Nanobody designs against a Planktothricoides tetratricopeptide repeat protein

The target is a tetratricopeptide repeat protein from Planktothricoides.

Target sequence: METFFWRGLIHYQNKNYPQAIEDFTQIIKQDANKGEAYYFRGSAYKKVGKPKLGNQDIKKAAELFPVENI

Starting nanobody, numbered sequentially along the chain: QVQLQESGGGLVQAGGSLRLSCAASERKEDIRFMGWFRQAPGREREFLAQISVIGGTTYYAESVKDRTTISRDNAKNTVYLEMNNLNADDTGIYFCAAVRIDNSSGSPGYIYWGQGTQVTVSS

Folding the sequences together gives this model.
């Protein structure tokens, strides 16, 4: 599980967005409550021209993040 | 810009332990979690452990979870890696990583990498 997440992040940072989406999708299948995976998959979706899917993932990520003092 | 500085590497005897530190330059960025990786000569970078900055949840690579602990000191912006029962296969460069998620619009998430610290296990 964590190997796919870090691999997805490395792909994302290298602008390999389709590969990042695939890796984050695997994480979400194993843990549907990992907000970070939704955040980065959503951002990657926007980068590949799929803003509707991107916005859905970003909204889900926001629902899953803990409350913070900023 | 987050800058990461690893320390605590060096020569250790087989069967011994290491304790690495990773200091982050700032806390005001939205760092969500930090992690440790290593890279042996001629091999790809290998994930070891991660810790969430908020909540403190940890995850470990299966290959090392029985002898590895990741922790952090909230007051010092510092993450630690302890690993026991070292052997020659643990030799490599150990890297700290931090993942930023930016809540403000227009900024993408990033992975920040440290420069690495060499750990050498004597046979």
């Amino acid at each position: 599980m964590e190997t796919f997440f870090w691999r997805g992040l490395i792909h994302y940072q290298n602008k390999n967005y389709p590969q990042a989406i695939e890796d984050f999708t695997q994480i979400i299948k194993q843990d549907a409550n990992k907000g970070e995976a939704y955040y980065f998959r959503g951002s990657a979706y926007k980068k590949v021209g799929k803003p509707k899917l991107g916005n859905q993932d970003i909204k889900k990520a926001a629902e899953l993040f803990p409350v913070e003092n900023i | 810009q987050v800058q990461l500085q690893e320390s605590g590497g060096g020569l250790v005897q087989a069967g011994g332990s290491l304790r690495l530190s990773c200091a982050a330059s700032e806390r005001k960025e939205d760092i969500r979690f930090m992690g440790w990786f290593r890279q042996a000569p001629g091999r790809e970078r290998e994930f070891l452990a991660q810790i969430s900055v908020i909540g403190g949840t940890t995850y470990y690579a299966e290959s090392v979870k029985d002898r590895t602990t990741i922790s952090r000191d909230n007051a010092k912006n510092t993450v630690y890696l302890e690993m026991n029962n070292l052997n020659a296969d643990d030799t490599g460069i150990y890297f700290c990583a931090a993942v930023r998620i930016d809540n403000s619009s227009g900024s993408p998430g990033y992975i920040y990498w440290g420069q690495g610290t060499q750990v050498t296990v004597s046979s």

All structures and outcomes here are computed, and none has been checked by experiment.

1. Introduced into the binder, Y110F and I111V give a predicted affinity that is roughly conserved. In CDR3, I111 lies against target L9, I10 and Q13, with a backbone hydrogen bond to Q13; the shorter valine keeps only L9. A new backbone bond from binder G109 to target Y12 may compensate. The starting design remains the running best.

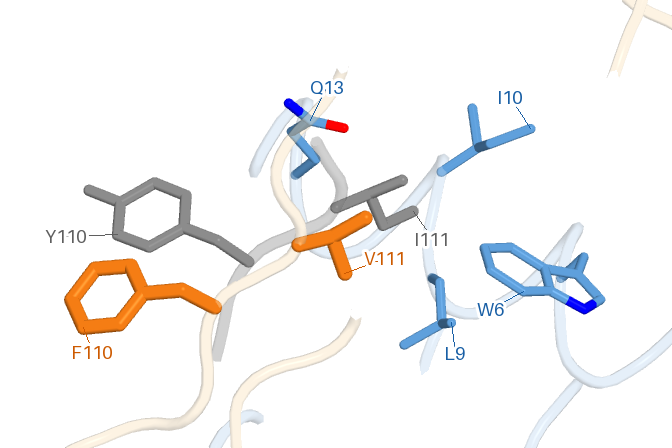
I111V and Y110F near target W6, L9, I10 and Q13, with old side chains gray, new ones orange and target residues blue. In every panel, a dashed line is a polar contact in that particular model; the description keeps to bonds found in a majority of the models.

2. G35D and G109P, when placed in the running best, unfavorably shift predicted binding. Binder G35 has no stable target contact, and G109 only grazes target Y12, Y39 and F40. The variant cannot be placed reliably, so contacts do not explain the loss.

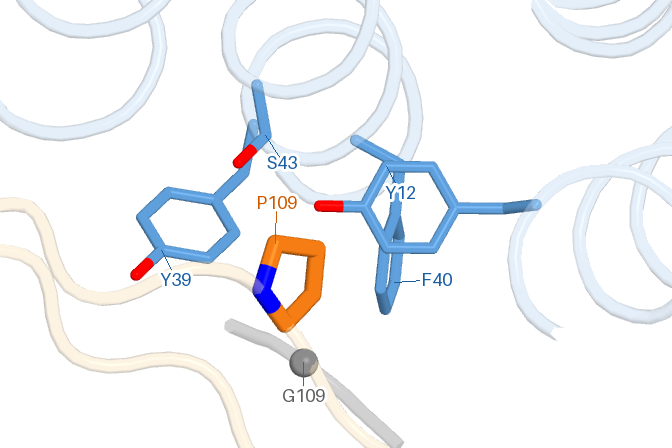
G109P beside target Y12, Y39, F40 and S43.

3. G109S with I111R is expected to weaken binding. No dependable arrangement of the complex emerges, but a charged arginine plausibly suits the nonpolar target L9 and I10 less well than isoleucine does.

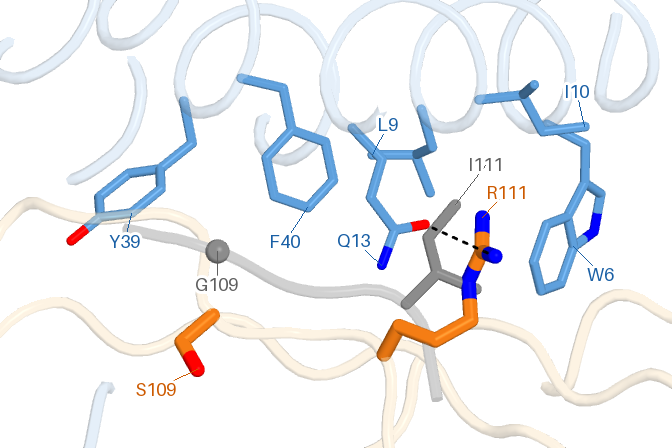
I111R and G109S with target L9, I10, Q13, Y39 and F40.

4. Following Y59F, D102Y, P108G and I111L, the target is predicted to be bound far better than by the running best. L111 keeps the isoleucine's contacts and also reaches target W6. A backbone hydrogen bond to target Y39 disappears at binder position 102 and appears at G108, which, unlike proline, has an amide hydrogen and turns freely. F59 still meets target E2, and binder R32 gains a salt bridge to target E36. No replacement can be credited alone, and all four carry forward.

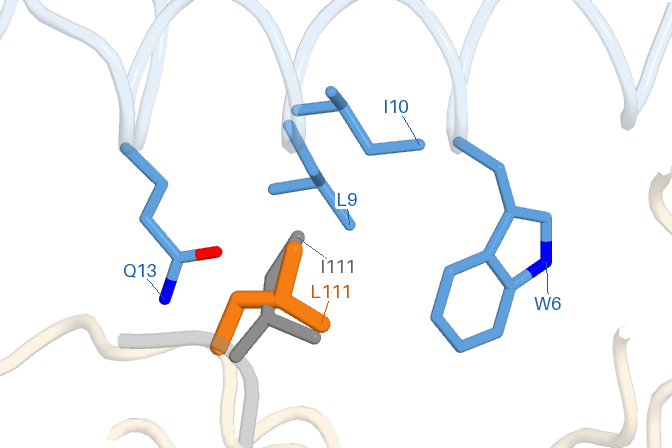
I111L among target W6, L9, I10 and Q13.

5. Swapping in R32D and G109P is predicted to leave the nanobody a weaker binder. In CDR1, D32 loses the arginine's contacts with target E36 and F65, perhaps repelled by the glutamate. P109 rests against target L9, Y12 and F40, but the binder shifts and loses hydrogen bonds to target Y39 and K46.

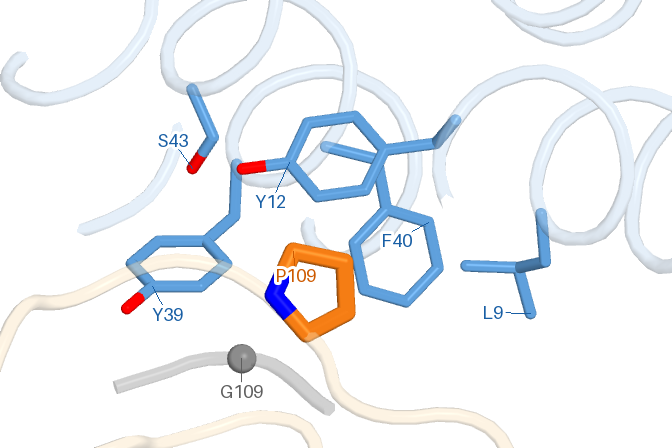
G109P with target L9, Y12, Y39, F40 and S43.

6. In the prediction, the variant with G106D, G108R, G109A and L111F seems to bind far less strongly than the running best. Its placement is uncertain. Binder G106 and G108 had bonded to target Y39 through their backbones, and replacing three glycines may prevent that loop shape.

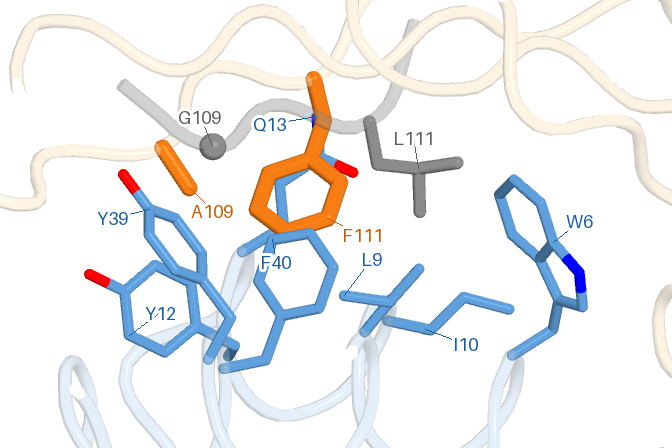
L111F and G109A near target W6, L9, Y12, Q13 and Y39.

7. Introduced together, I31V, R32F, F59Y and N103H give a computed affinity that is badly compromised. F32 still touches target E36 and F65 but cannot form a salt bridge, and H103 loses the asparagine's hydrogen bonds to target Y39. These seem likelier causes than V31, which stays off the target, or Y59, which still meets target E2.

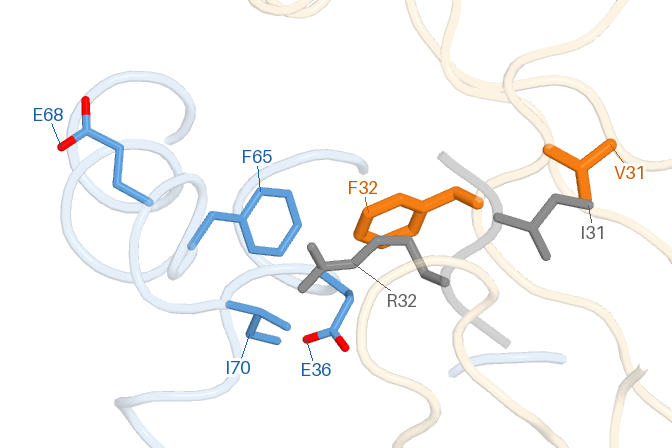
R32F and I31V near target E36, F65, E68 and I70.

8. S107G and G109P, when placed in the running best, shift modelled binding unfavorably. Binder position 107 stays marginal, while P109 settles against target L9, Y12, Y39 and F40. However, binder I101 loses target E36 and F65, suggesting that the altered loop gains contact in one place at a cost in another.

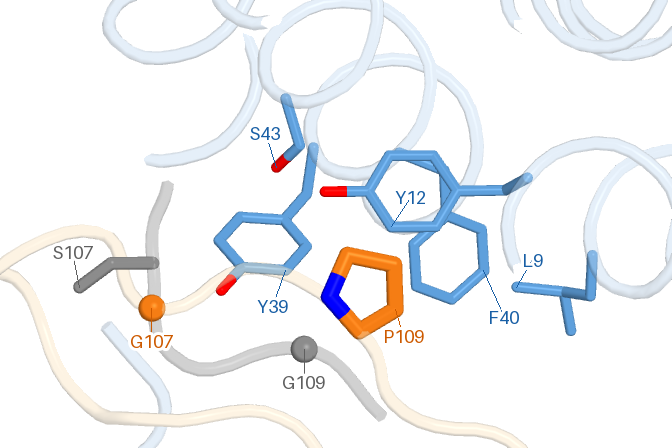
G109P and S107G beside target L9, Y12, Y39 and F40.

9. R32M with S105D is expected to weaken binding. D105 keeps the backbone hydrogen bond to target K46. M32 lies against target F65 and V67 but gives up the salt bridge to E36, for which nonpolar contact may be a poor substitute.

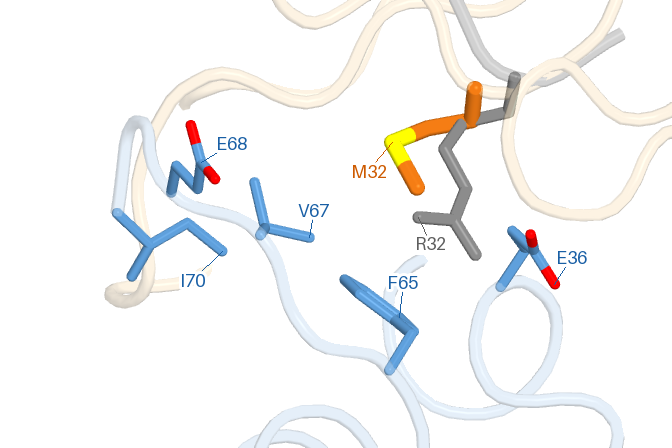
R32M with target E36, F65 and V67.

10. Following Q50W and G108I, the target is predicted to be bound far worse than by the running best. In CDR2, Q50 had hydrogen bonded to target E2 and W6, while binder G108 had bonded to target Y39. Bulky side chains may crowd both sites, though the variant's placement is too uncertain to tell.

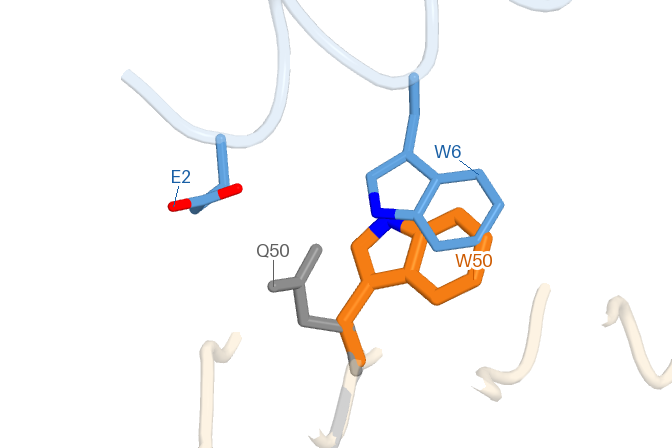
Q50W laid onto the earlier design's pose, beside target E2 and W6.

11. Swapping in I54M, G106K, S107Y and L111I is expected to make a much weaker binder. K106 loses the glycine's backbone bonds to target Y39 and S43, binder N103 also releases Y39, and I111 no longer reaches target W6. Y107's new contact with target I58 apparently cannot compensate, and M54 makes no lasting contact.

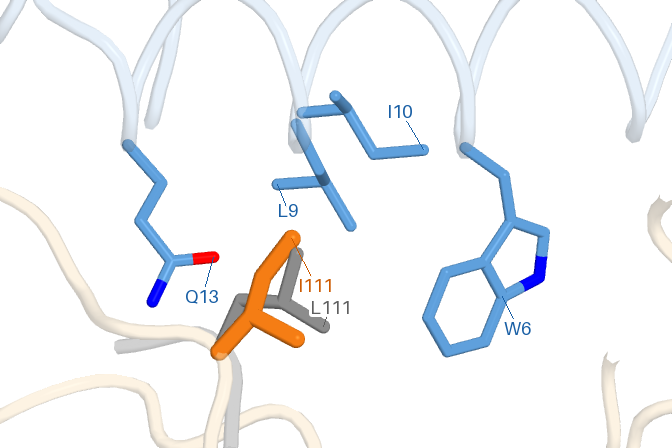
L111I among target W6, L9, I10 and Q13.

12. As modelled, the variant with I54M, I101Q, G109T and L111G seems to bind far less strongly than the running best. It has no reliable placement. Binder I101 had nestled among target E36, Y39, F40 and F65, so making it polar while removing the L111 side chain probably undermines two hydrophobic anchors.

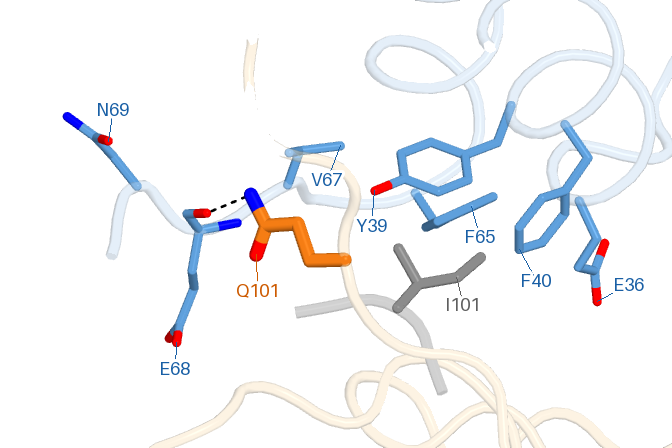
I101Q near target E36, Y39, F40 and F65.

13. Introduced into the binder, R32K, V99N, G108R and G109A give a predicted affinity that is severely compromised. Lysine keeps the positive charge, but asparagine puts a polar group where V99 met target W6, L9 and F40. That or the lost glycines could be responsible; the complex is too uncertain to say.

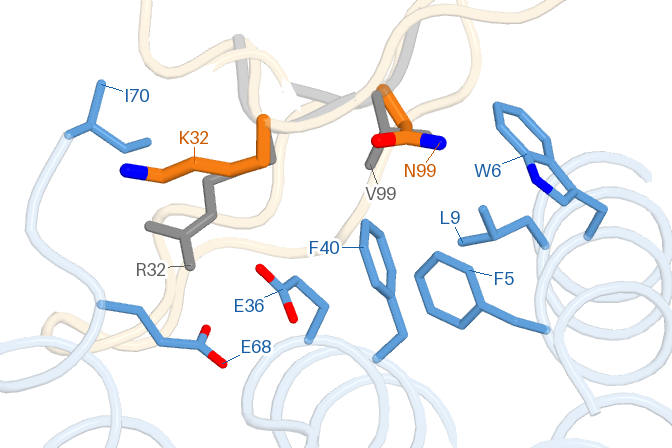
V99N and R32K laid onto the earlier design's pose, with target W6, L9, E36 and F40.

14. S104R and G106S, when placed in the running best, unfavorably shift computed binding. R104 reaches target F65, while S106 keeps the bond to target Y39 but loses S43. Binder N103 and S105 also lose hydrogen bonds, hinting that this stretch of CDR3 works as a unit.

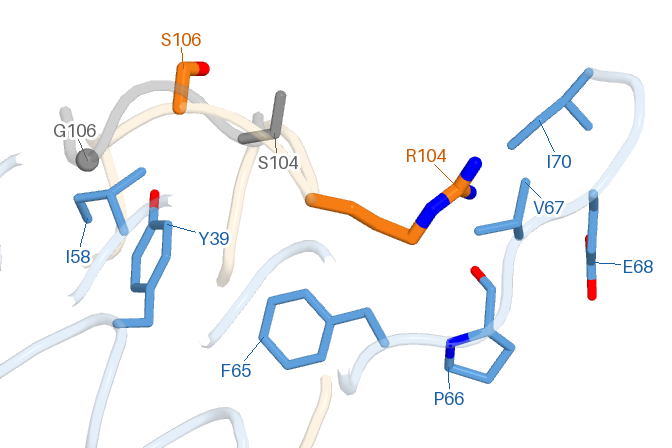
S104R and G106S near target Y39, I58 and F65.

15. R32L with G35N is expected to weaken binding greatly. Leucine cannot pair with the charge of target E36, and asparagine adds bulk where binder G35 skims target W6. Without a trustworthy structure, either explanation is tentative.

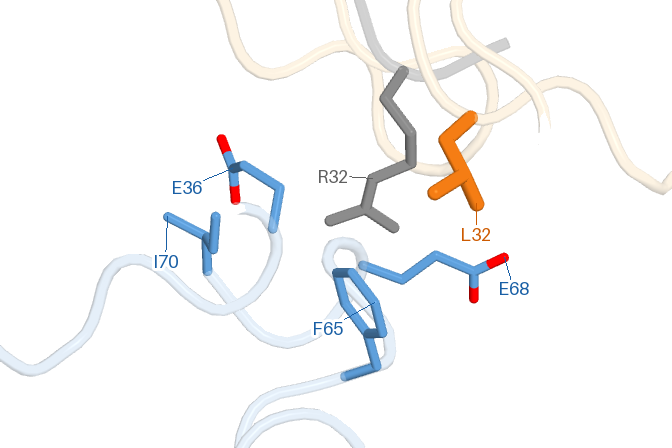
R32L near target E36, F65, E68 and I70.

16. Following F33L and F59L, the target is predicted to be bound better than by the running best. In CDR1, L33 keeps target F5 and E36 and adds W6, while L59 still meets target E2. The smaller side chains may fit more easily, although binder Q50 and V99 shed some contacts. Both replacements carry forward.

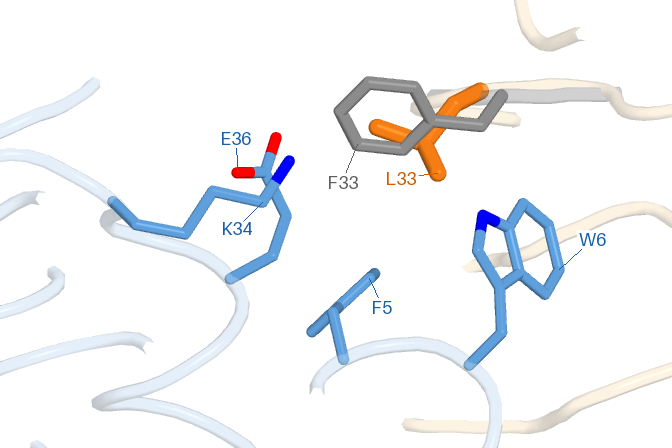
F33L with target F5, W6, K34 and E36.

17. Swapping in R32N, Y102M, S107L and L111F is predicted to leave a far weaker binder. N32 touches target E36 without a salt bridge and loses F65, while F111 keeps target L9, I10 and Q13 but loses W6. M102 and L107 only brush the target. Lost hydrogen bonds from binder N103 and G106 to target Y39 may add to the cost.

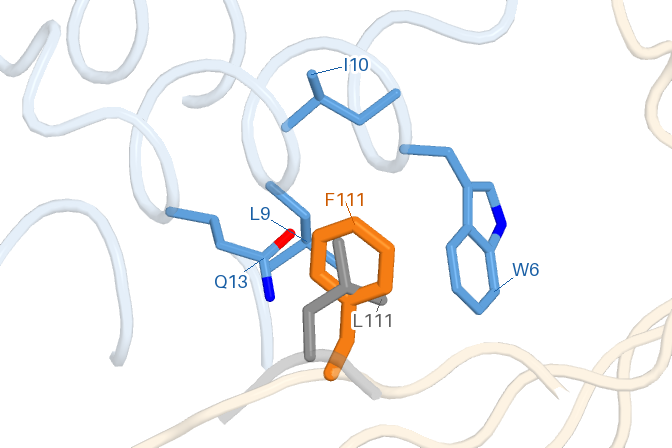
L111F among target W6, L9, I10 and Q13.

18. By prediction, the variant with R100W and N103K seems to bind far less strongly than the running best. Binder position 100 only grazes target F40 either way. K103 trades the asparagine's hydrogen bonds to target Y39 for contact with target N69, a plausible cause, though R100W cannot be excluded.

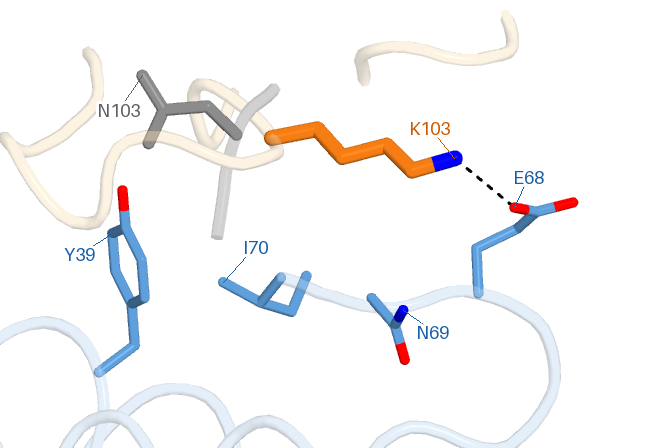
N103K beside target Y39, E68, N69 and I70.

The overall best is design 16, which differs from the start by F33L, Y59L, D102Y, P108G and I111L. It is predicted to bind far better than the starting nanobody, with moderate confidence in the modelled interface.

Final sequence: QVQLQESGGGLVQAGGSLRLSCAASERKEDIRLMGWFRQAPGREREFLAQISVIGGTTLYAESVKDRTTISRDNAKNTVYLEMNNLNADDTGIYFCAAVRIYNSSGSGGYLYWGQGTQVTVSS

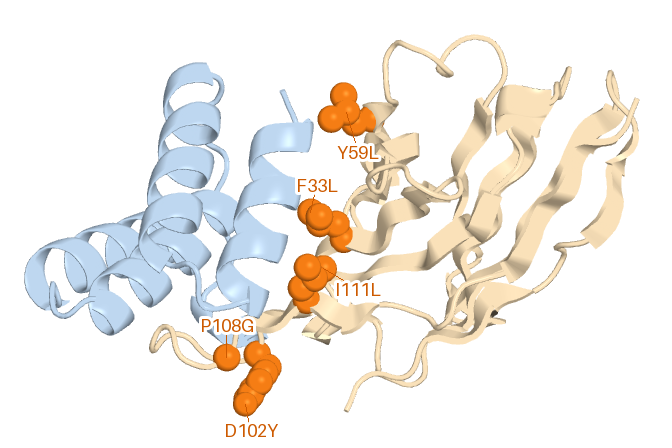
The final complex, with the target pale blue, the binder pale orange and side chains that differ from the start as orange spheres.

The predictions favor a binder that covers the target's exposed helical surface with nonpolar side chains. Binder L33, F37, F47, A97, V99 and L111 surround target W6, to which Q50 adds a hydrogen bond, and I101 sits among target Y39, F40 and F65. At binder position 111, leucine reaches target W6 where isoleucine, valine and phenylalanine do not.

They also favor specific polar contacts: arginine at binder position 32 to pair with target E36, asparagine at 103 to bond to target Y39, and glycines at 106 and 108 that offer their backbones to the same tyrosine. Changes to avoid include removing the charge at 32, making 99, 101 or 111 polar, and adding bulk at 35, 50, 106, 108 or 109. Because every design combines replacements, these preferences for single positions remain inferences.